# Side-chain replacements in a minibinder against a lipoyl-binding domain

The target is a lipoyl-binding domain-containing protein from a Gemmatimonadota bacterium.

Target sequence: MAGERIEVTVEDERDRAKPPQGRTGGAVAGGGTVRAPMPGLVLRVEVAEGQRVDAGAGLVVVEAMKMENELRAGRAAVVQKVHVAVGQAVEKGAPLVTLASPEP

Starting binder sequence: PTEDEFLDFVSEVNREIARKIDEEGRELDEDEVLEIAERLARERNFDVEPRAERRDGDIYLYFRSDDYYITMRIRGDDG

Structure prediction before any mutation:
């Protein structure tokens, strides 16, 4: 009969390393930051910190050259931080939203 | 593609569409917008499937890869 794992190591249980693959929440943002593709103006912020989003959910809309670019979640995630507000000018690469894996 | 390569691609699609509108002095239709996106993706060997459709007078251009998802709304109506 297989010996069960004996419960002894409780200290590591609440470690931040609990899920070994905790950085796979998306190739770009396995808990990372969605960035502006070009300079522009933030027209809309579609999420709030703490919000759960599914793949494809809209996050931020940036206007450039009379076009609106809606950045969407590539995978399911939780919004960890929103770095911008409506009306804010951003430059290429500026952080817009930081996402975390929805599940450890 | 890397994140930087994808962001540059999106930036270039925006720029080319804007340039074409200025050259033509008119809005583009969804076929013209789609052709620009497809050409630029092909030039970079990106594995994306651009799609375009018109909704309520605007053109929506979608880009999706394994890791990235962007929707561009190109205002078609003079409004």

All structures and binding effects described here are computed predictions, not measurements.

## Candidate 1

Tyr68Phe + Tyr69Trp, in the binder's third strand, leaves predicted binding unchanged. Trp69 keeps the tyrosine's backbone pairing with target Arg72 and its packing against Gly56 and Arg72, and also reaches Ala55. Position 68 makes little contact in either form. The larger ring brings no evident gain, and the starting design remains the reference.

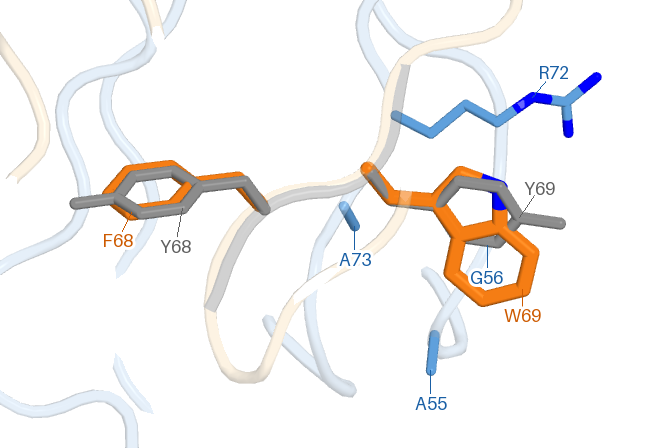
Tyr68Phe + Tyr69Trp near target Ala55, Gly56 and Arg72, with the old binder overlaid on the new pose (old side chains gray, new orange, target residues blue). Only one of the repeated predictions is pictured each time, with dashes for its possible hydrogen bonds; the discussion ignores those that don't recur across predictions.

## Candidate 2

Glu3Gln + Asn14His + Thr71Val is predicted to strengthen binding. In the first helix, Gln3 trades a salt bridge with target Arg35 for packing against it and hydrogen bonds to the Thr33 and Arg35 backbone. His14 retains the asparagine's contacts with target Met38, Met65 and Met67, and hydrogen-bonds to the Ala64 backbone in place of Asn69. In the third strand, Val71 keeps the backbone pairing with target Glu70 and packs against Arg72, to which threonine was hydrogen-bonded. The credit cannot be apportioned, and all three enter the new reference.

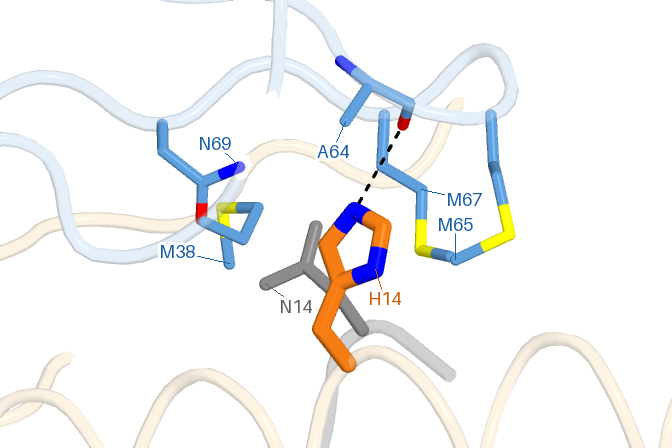
Asn14His among target Met38, Ala64, Met65, Met67 and Asn69.

## Candidate 3

Gln3Arg + Ile70Asp + Arg73Phe is expected to reduce affinity sharply. Arg3 loses the glutamine's hydrogen bonds. In the third strand, Asp70 gives up packing against target Pro37 and Leu71, a nonpolar surface ill suited to a carboxylate, and Phe73 cannot renew the salt bridge with target Glu68. Any of these could contribute.

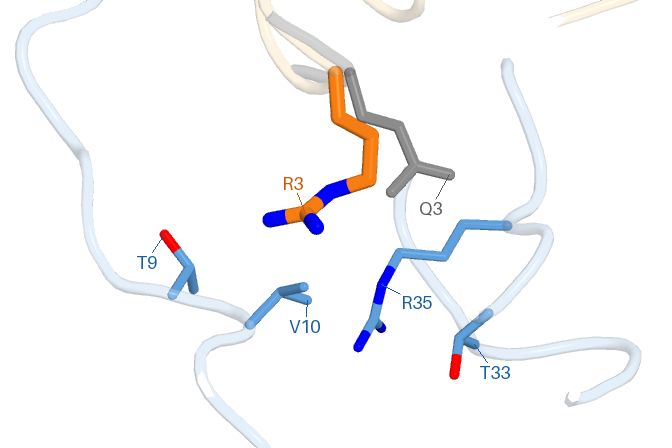
Gln3Arg near target Thr33 and Arg35, with the old binder overlaid on the new pose.

## Candidate 4

With Asp67Thr + Val71Lys, the modelled interface deteriorates. Thr67, in a binder loop, exchanges a salt bridge with target Arg75 for contact with Val28. Lys71 gains a salt bridge with target Glu70 but lies close to Arg72, where repulsion may offset the attraction.

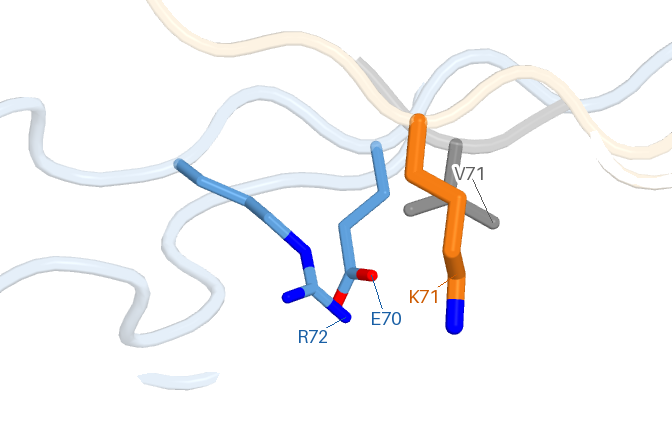
Val71Lys beside target Glu70 and Arg72.

## Candidate 5

Ala18Gly + Arg73Lys is predicted to be neutral. Gly18, in the first helix, loses contact with target Met65. Lys73 still pairs with and packs against target Glu68, though without the salt bridge. That particular bond therefore seems dispensable, at least while the positive charge remains.

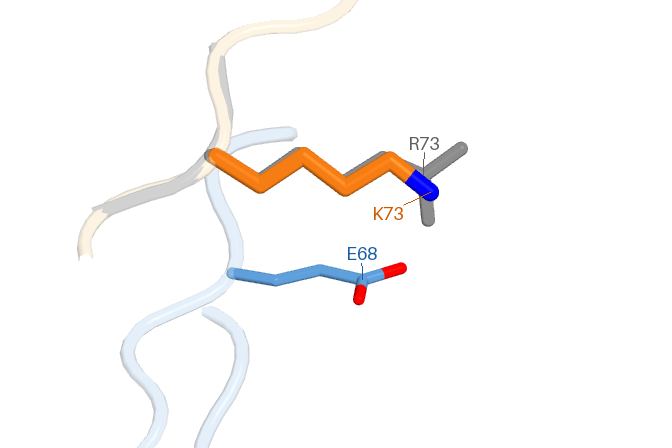
Arg73Lys beside target Glu68.

## Candidate 6

His14Ile + Arg73Glu is predicted to weaken binding. Ile14 still lies against the target's methionines, but its hydrocarbon side chain cannot hydrogen-bond to the Ala64 backbone. Glu73 turns a salt bridge with target Glu68 into a meeting of like charges. Both are plausible costs.

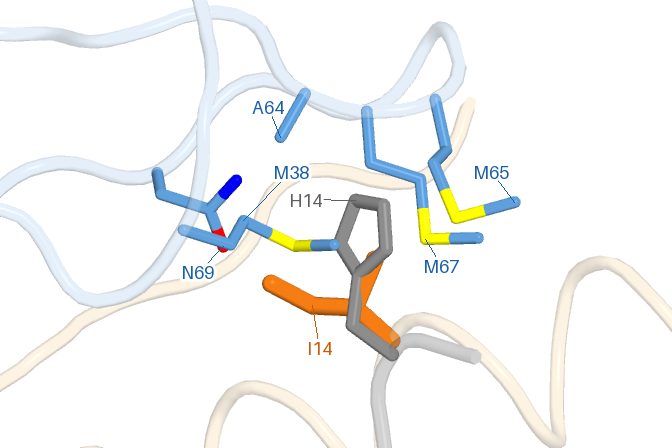
His14Ile among target Met38, Ala64, Met65 and Met67.

## Candidate 7

For Arg64Asn + Val71Glu, predicted binding is greatly reduced. Position 64, in the second strand, had only marginal contact to lose. Glu71 mirrors the earlier lysine, forming a salt bridge with target Arg72 while approaching Glu70. Since either charge meets a like charge here, a neutral side chain probably fits best. Binder Gln3 and Tyr69 also lose hydrogen bonds to the target.

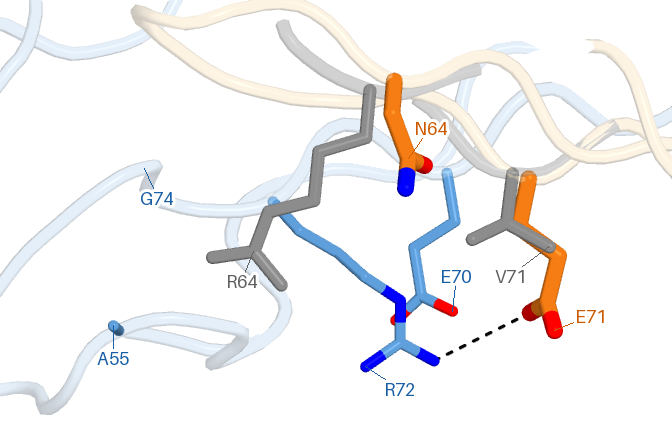
Arg64Asn + Val71Glu with target Ala55, Glu70, Arg72 and Gly74.

## Candidate 8

Arg73Tyr + Arg75Met, both in the third strand, is predicted to be deleterious. Tyr73 preserves backbone pairing and packing with target Glu68 but forfeits the salt bridge. Position 75 only grazes target Lys66 before and after, so the contacts point toward the lost charge at 73.

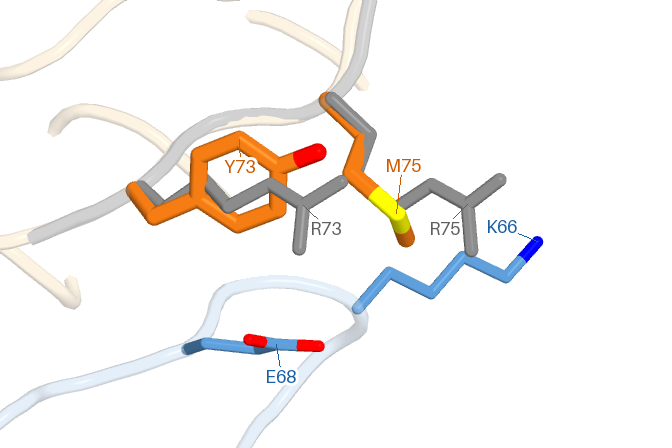
Arg73Tyr + Arg75Met near target Lys66 and Glu68.

## Candidate 9

Ser11Glu + Ala18Met + Ile74Tyr has no appreciable effect on predicted binding. In the first helix, Glu11 keeps contact with target Met38 and adds a salt bridge with Lys92, while Met18 packs against Lys66 instead of Met65. Tyr74, like isoleucine, rests on target Met67. These larger side chains are accommodated without net benefit and are not retained.

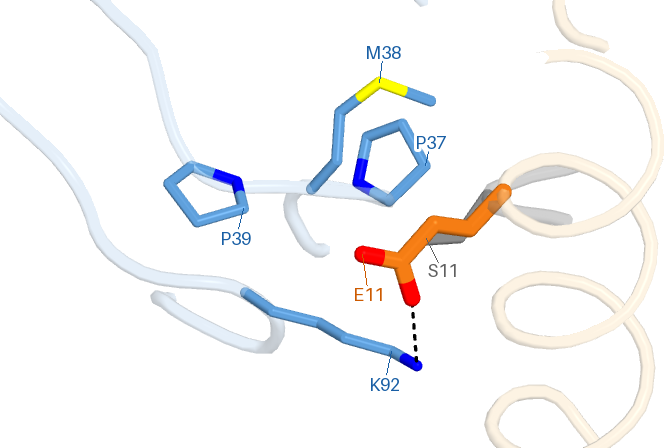
Ser11Glu near target Met38 and Lys92.

## Candidate 10

Gln3Asn + Leu7Phe + His14Trp, all in the first helix, is expected to reduce affinity. The shorter Asn3 loses hold of the target, and Phe7 only brushes target Arg35 and Pro37, where leucine packed. Trp14 extends to target Pro39 but lacks the hydrogen bond to Ala64. Its added bulk evidently does not cover the losses.

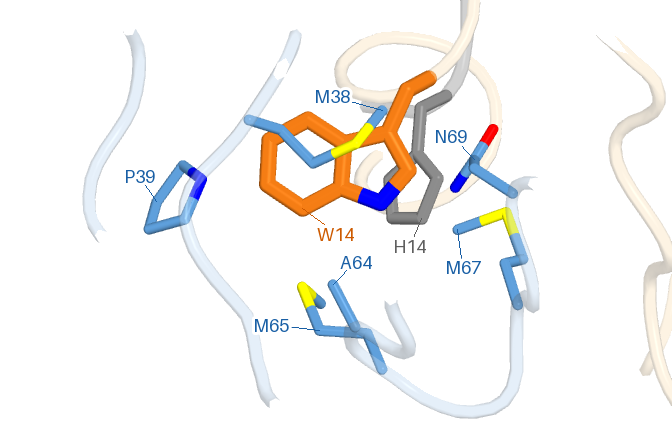
His14Trp among target Met38, Pro39, Ala64, Met65 and Met67.

## Candidate 11

Met72His + Arg73His, in the third strand, is predicted to weaken binding. His72 swaps packing against target Met67 for a hydrogen bond to Asn69. His73, shorter than arginine and mostly uncharged, keeps only the backbone pairing with target Glu68, again suggesting that this site favors a cation.

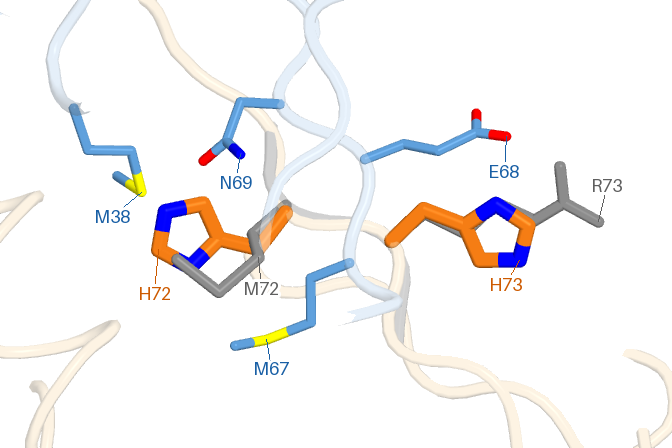
Met72His + Arg73His near target Met67, Glu68 and Asn69.

## Candidate 12

With Ile70Tyr + Met72Tyr, the modelled interface deteriorates markedly. Tyr70 retains the isoleucine's contacts with target Pro37 and Leu71, and Tyr72 packs against Asn69 instead of Met67. Binder Gln3 loses packing against target Arg35, and binder Tyr69 its side-chain hydrogen bond with Arg72. The rings may crowd the interface, but the contacts alone do not explain so large a decline.

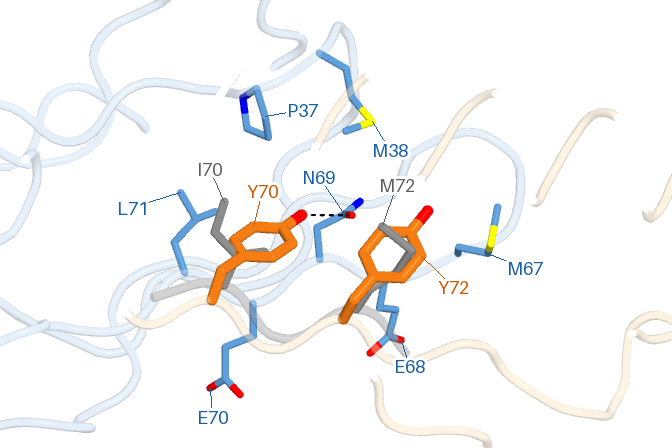
Ile70Tyr + Met72Tyr near target Pro37, Met67, Asn69 and Leu71.

## Candidate 13

For Asp66Leu + Arg73Tyr, predicted binding is reduced. Loop position 66 stays on the fringe of target Gly74 and Arg75, while Tyr73 again lacks the salt bridge with Glu68. A similar result with a different partner replacement strengthens the case against tyrosine at 73.

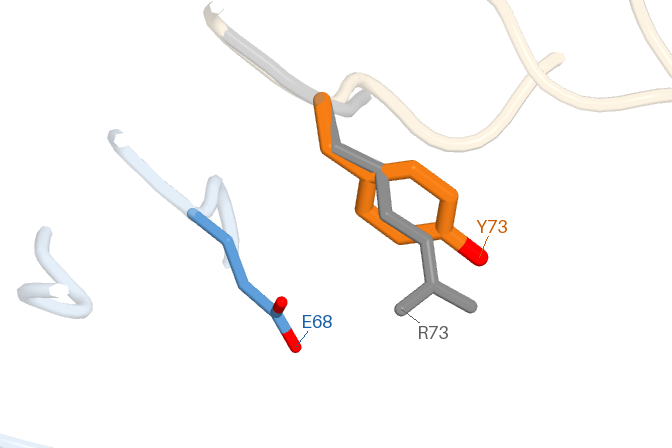
Arg73Tyr beside target Glu68.

## Candidate 14

Glu5Ala + Asp31Arg is expected to enhance affinity. Neither position, in the first and second helices respectively, has steady contact with the target before or after, so the contacts offer no explanation. Helix stability or the more positive net charge might be involved. Both replacements pass into the reference.

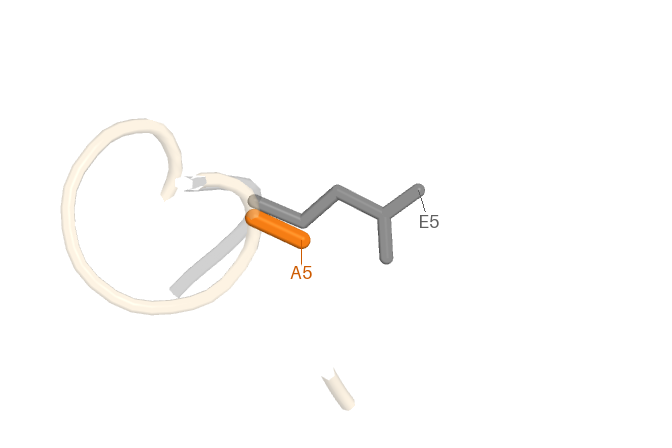
Glu5Ala, with no target residue close enough to be drawn.

## Candidate 15

Gln3Met + Val71Lys + Met72Leu is predicted to be deleterious. Met3 cannot reproduce the glutamine's hydrogen bonds, and Lys71 again combines attraction to target Glu70 with proximity to Arg72. Leu72 gains packing against target Asn69, but binder His14 loses its hold on Ala64. The lost hydrogen bonds and the charge conflict may both matter.

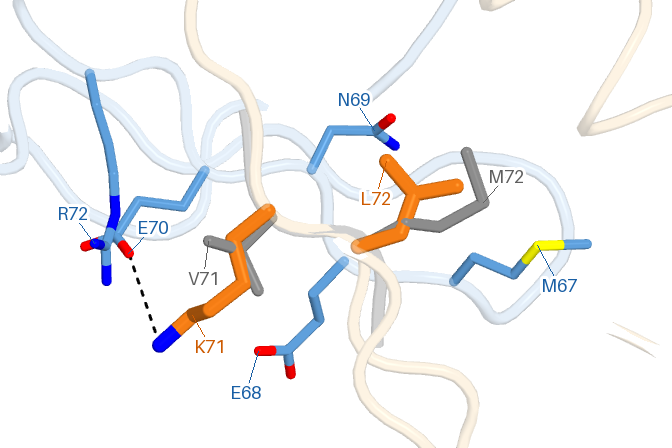
Val71Lys + Met72Leu near target Asn69, Glu70 and Arg72.

## Candidate 16

With Ser11Ala + Asp66Gly, predicted binding is improved. Ala11, a good helix former, packs against target Met38, which serine only grazes in the reference. Gly66 makes no steady contact itself, but binder Arg64 and Asp67 now hydrogen-bond to the target's Gly74 backbone, and binder Ile70 packs against Asn69. Glycine may let the loop settle closer, although the two effects cannot be separated. This candidate becomes the reference.

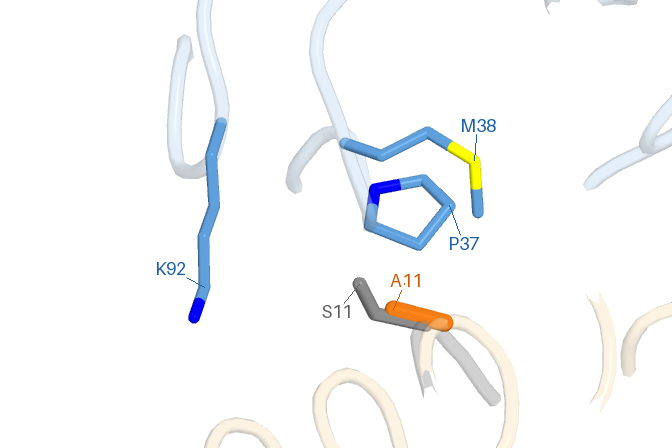
Ser11Ala near target Pro37, Met38 and Lys92.

## Candidate 17

Asp47Arg + Glu49Ala is predicted to weaken binding substantially. Neither loop residue has steady target contact in the reference. The binder now shifts its pose, and Ala49 pairs with the backbone of target Val8. Altered charge or loop shape may be responsible, but the original contacts do not reveal the cause.

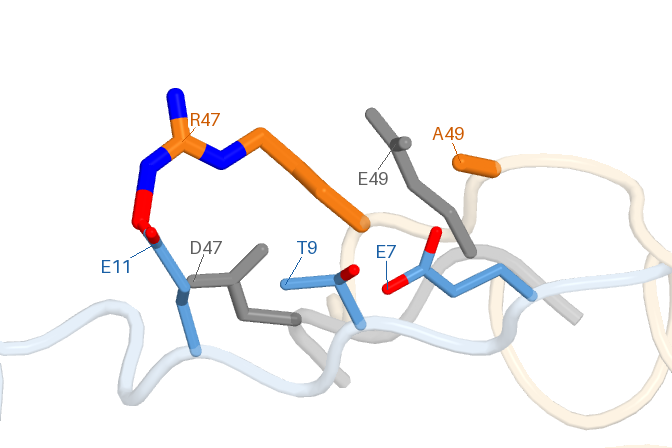
Asp47Arg + Glu49Ala near target Glu7, Thr9 and Glu11, with the old binder overlaid on the new pose.

## Candidate 18

Gln3Val + Leu7Val is expected to reduce affinity greatly. Val3 loses steady contact with the target, and Val7 keeps target Pro37 but no longer reaches Arg35. Short, β-branched valine also suits helices poorly, which may compound the loss of grip around Arg35.

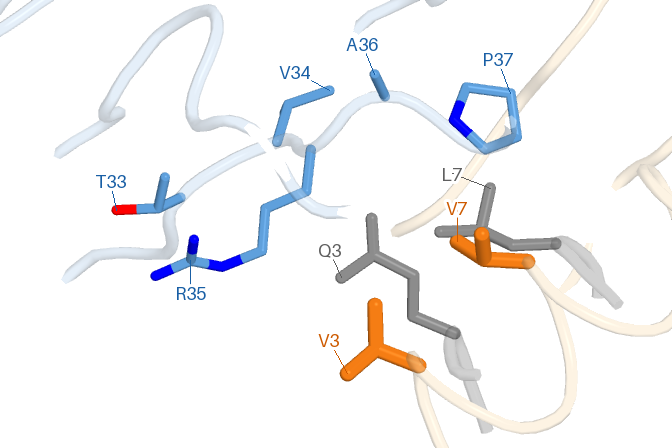
Gln3Val + Leu7Val near target Thr33, Arg35 and Pro37.

## Candidate 19

Leu7Met + Arg54Met + Ile70His leaves predicted binding about the same. Met7 preserves the leucine's packing against target Arg35 and Pro37 and adds Lys92. Position 54, in the first strand, stays off the interface. His70 keeps contact with target Asn69 and Leu71 and hydrogen-bonds to Asn69, while binder Arg64 loses its bond to Gly74. The reference stands.

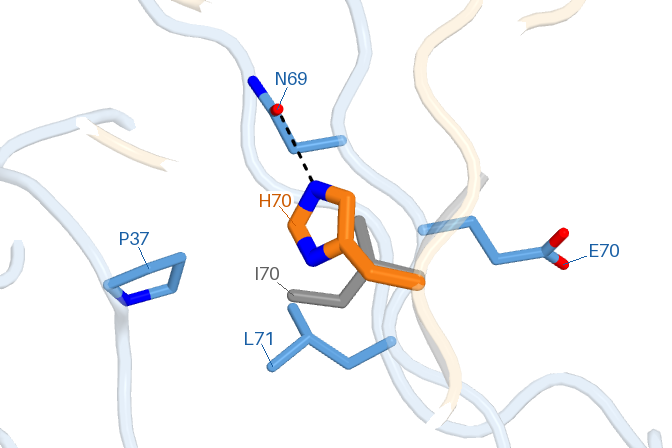
Ile70His near target Pro37, Asn69 and Leu71.

## The final design and what the target favors

The best design is candidate 16, which carries Glu3Gln + Glu5Ala + Ser11Ala + Asn14His + Asp31Arg + Asp66Gly + Thr71Val. Its predicted binding is far better than that of the starting design, and its interface is modelled with confidence.

Final binder sequence: PTQDAFLDFVAEVHREIARKIDEEGRELDEREVLEIAERLARERNFDVEPRAERRDGDIYLYFRSGDYYIVMRIRGDDG

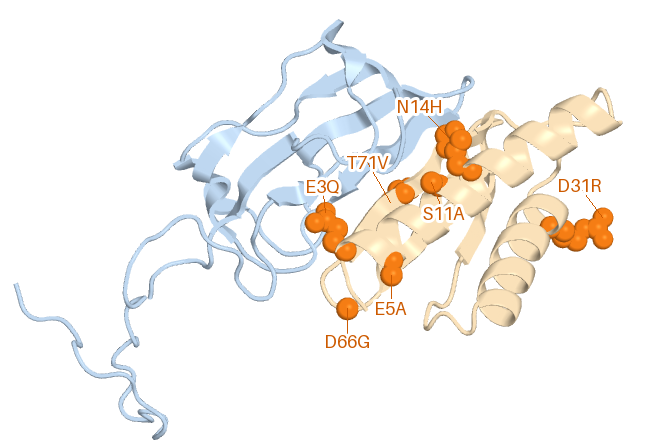
The final complex, with the target pale blue, the binder pale orange and side chains that differ from the start as orange spheres.

Because replacements came in groups, preferences at single positions are inferences. The predictions favor a binder strand whose positions 69, 71 and 73 pair with the backbone of target Arg72, Glu70 and Glu68. Position 69 accepts tyrosine or tryptophan, 71 is best neutral, as with valine, and 73 favors arginine or lysine. Isoleucine or histidine suits position 70 against target Leu71, and no candidate replacing binder Met72 matches its reference. In the preceding loop, Gly66 accompanies closer contact with target Gly74, and Asp67 forms a salt bridge with Arg75.

Along the first helix, the predictions favor glutamine at 3 for bonding to the target backbone at Thr33 and Arg35, and leucine or methionine at 7 against Arg35 and Pro37. Alanine serves at 11 against target Met38, and histidine at 14 combines packing among the methionines with hydrogen bonding. Binder Asp8 also forms a salt bridge with target Lys92, and Ile17 and Ile74 cover Met67, while position 18 appears permissive.

The predictions argue against either charge at 71, loss of the positive charge at 73, aspartate or tyrosine at 70, and shortened side chains at 3 and 7. They also counsel care outside the interface, where replacing Asp47 and Glu49 together shifts the modelled pose.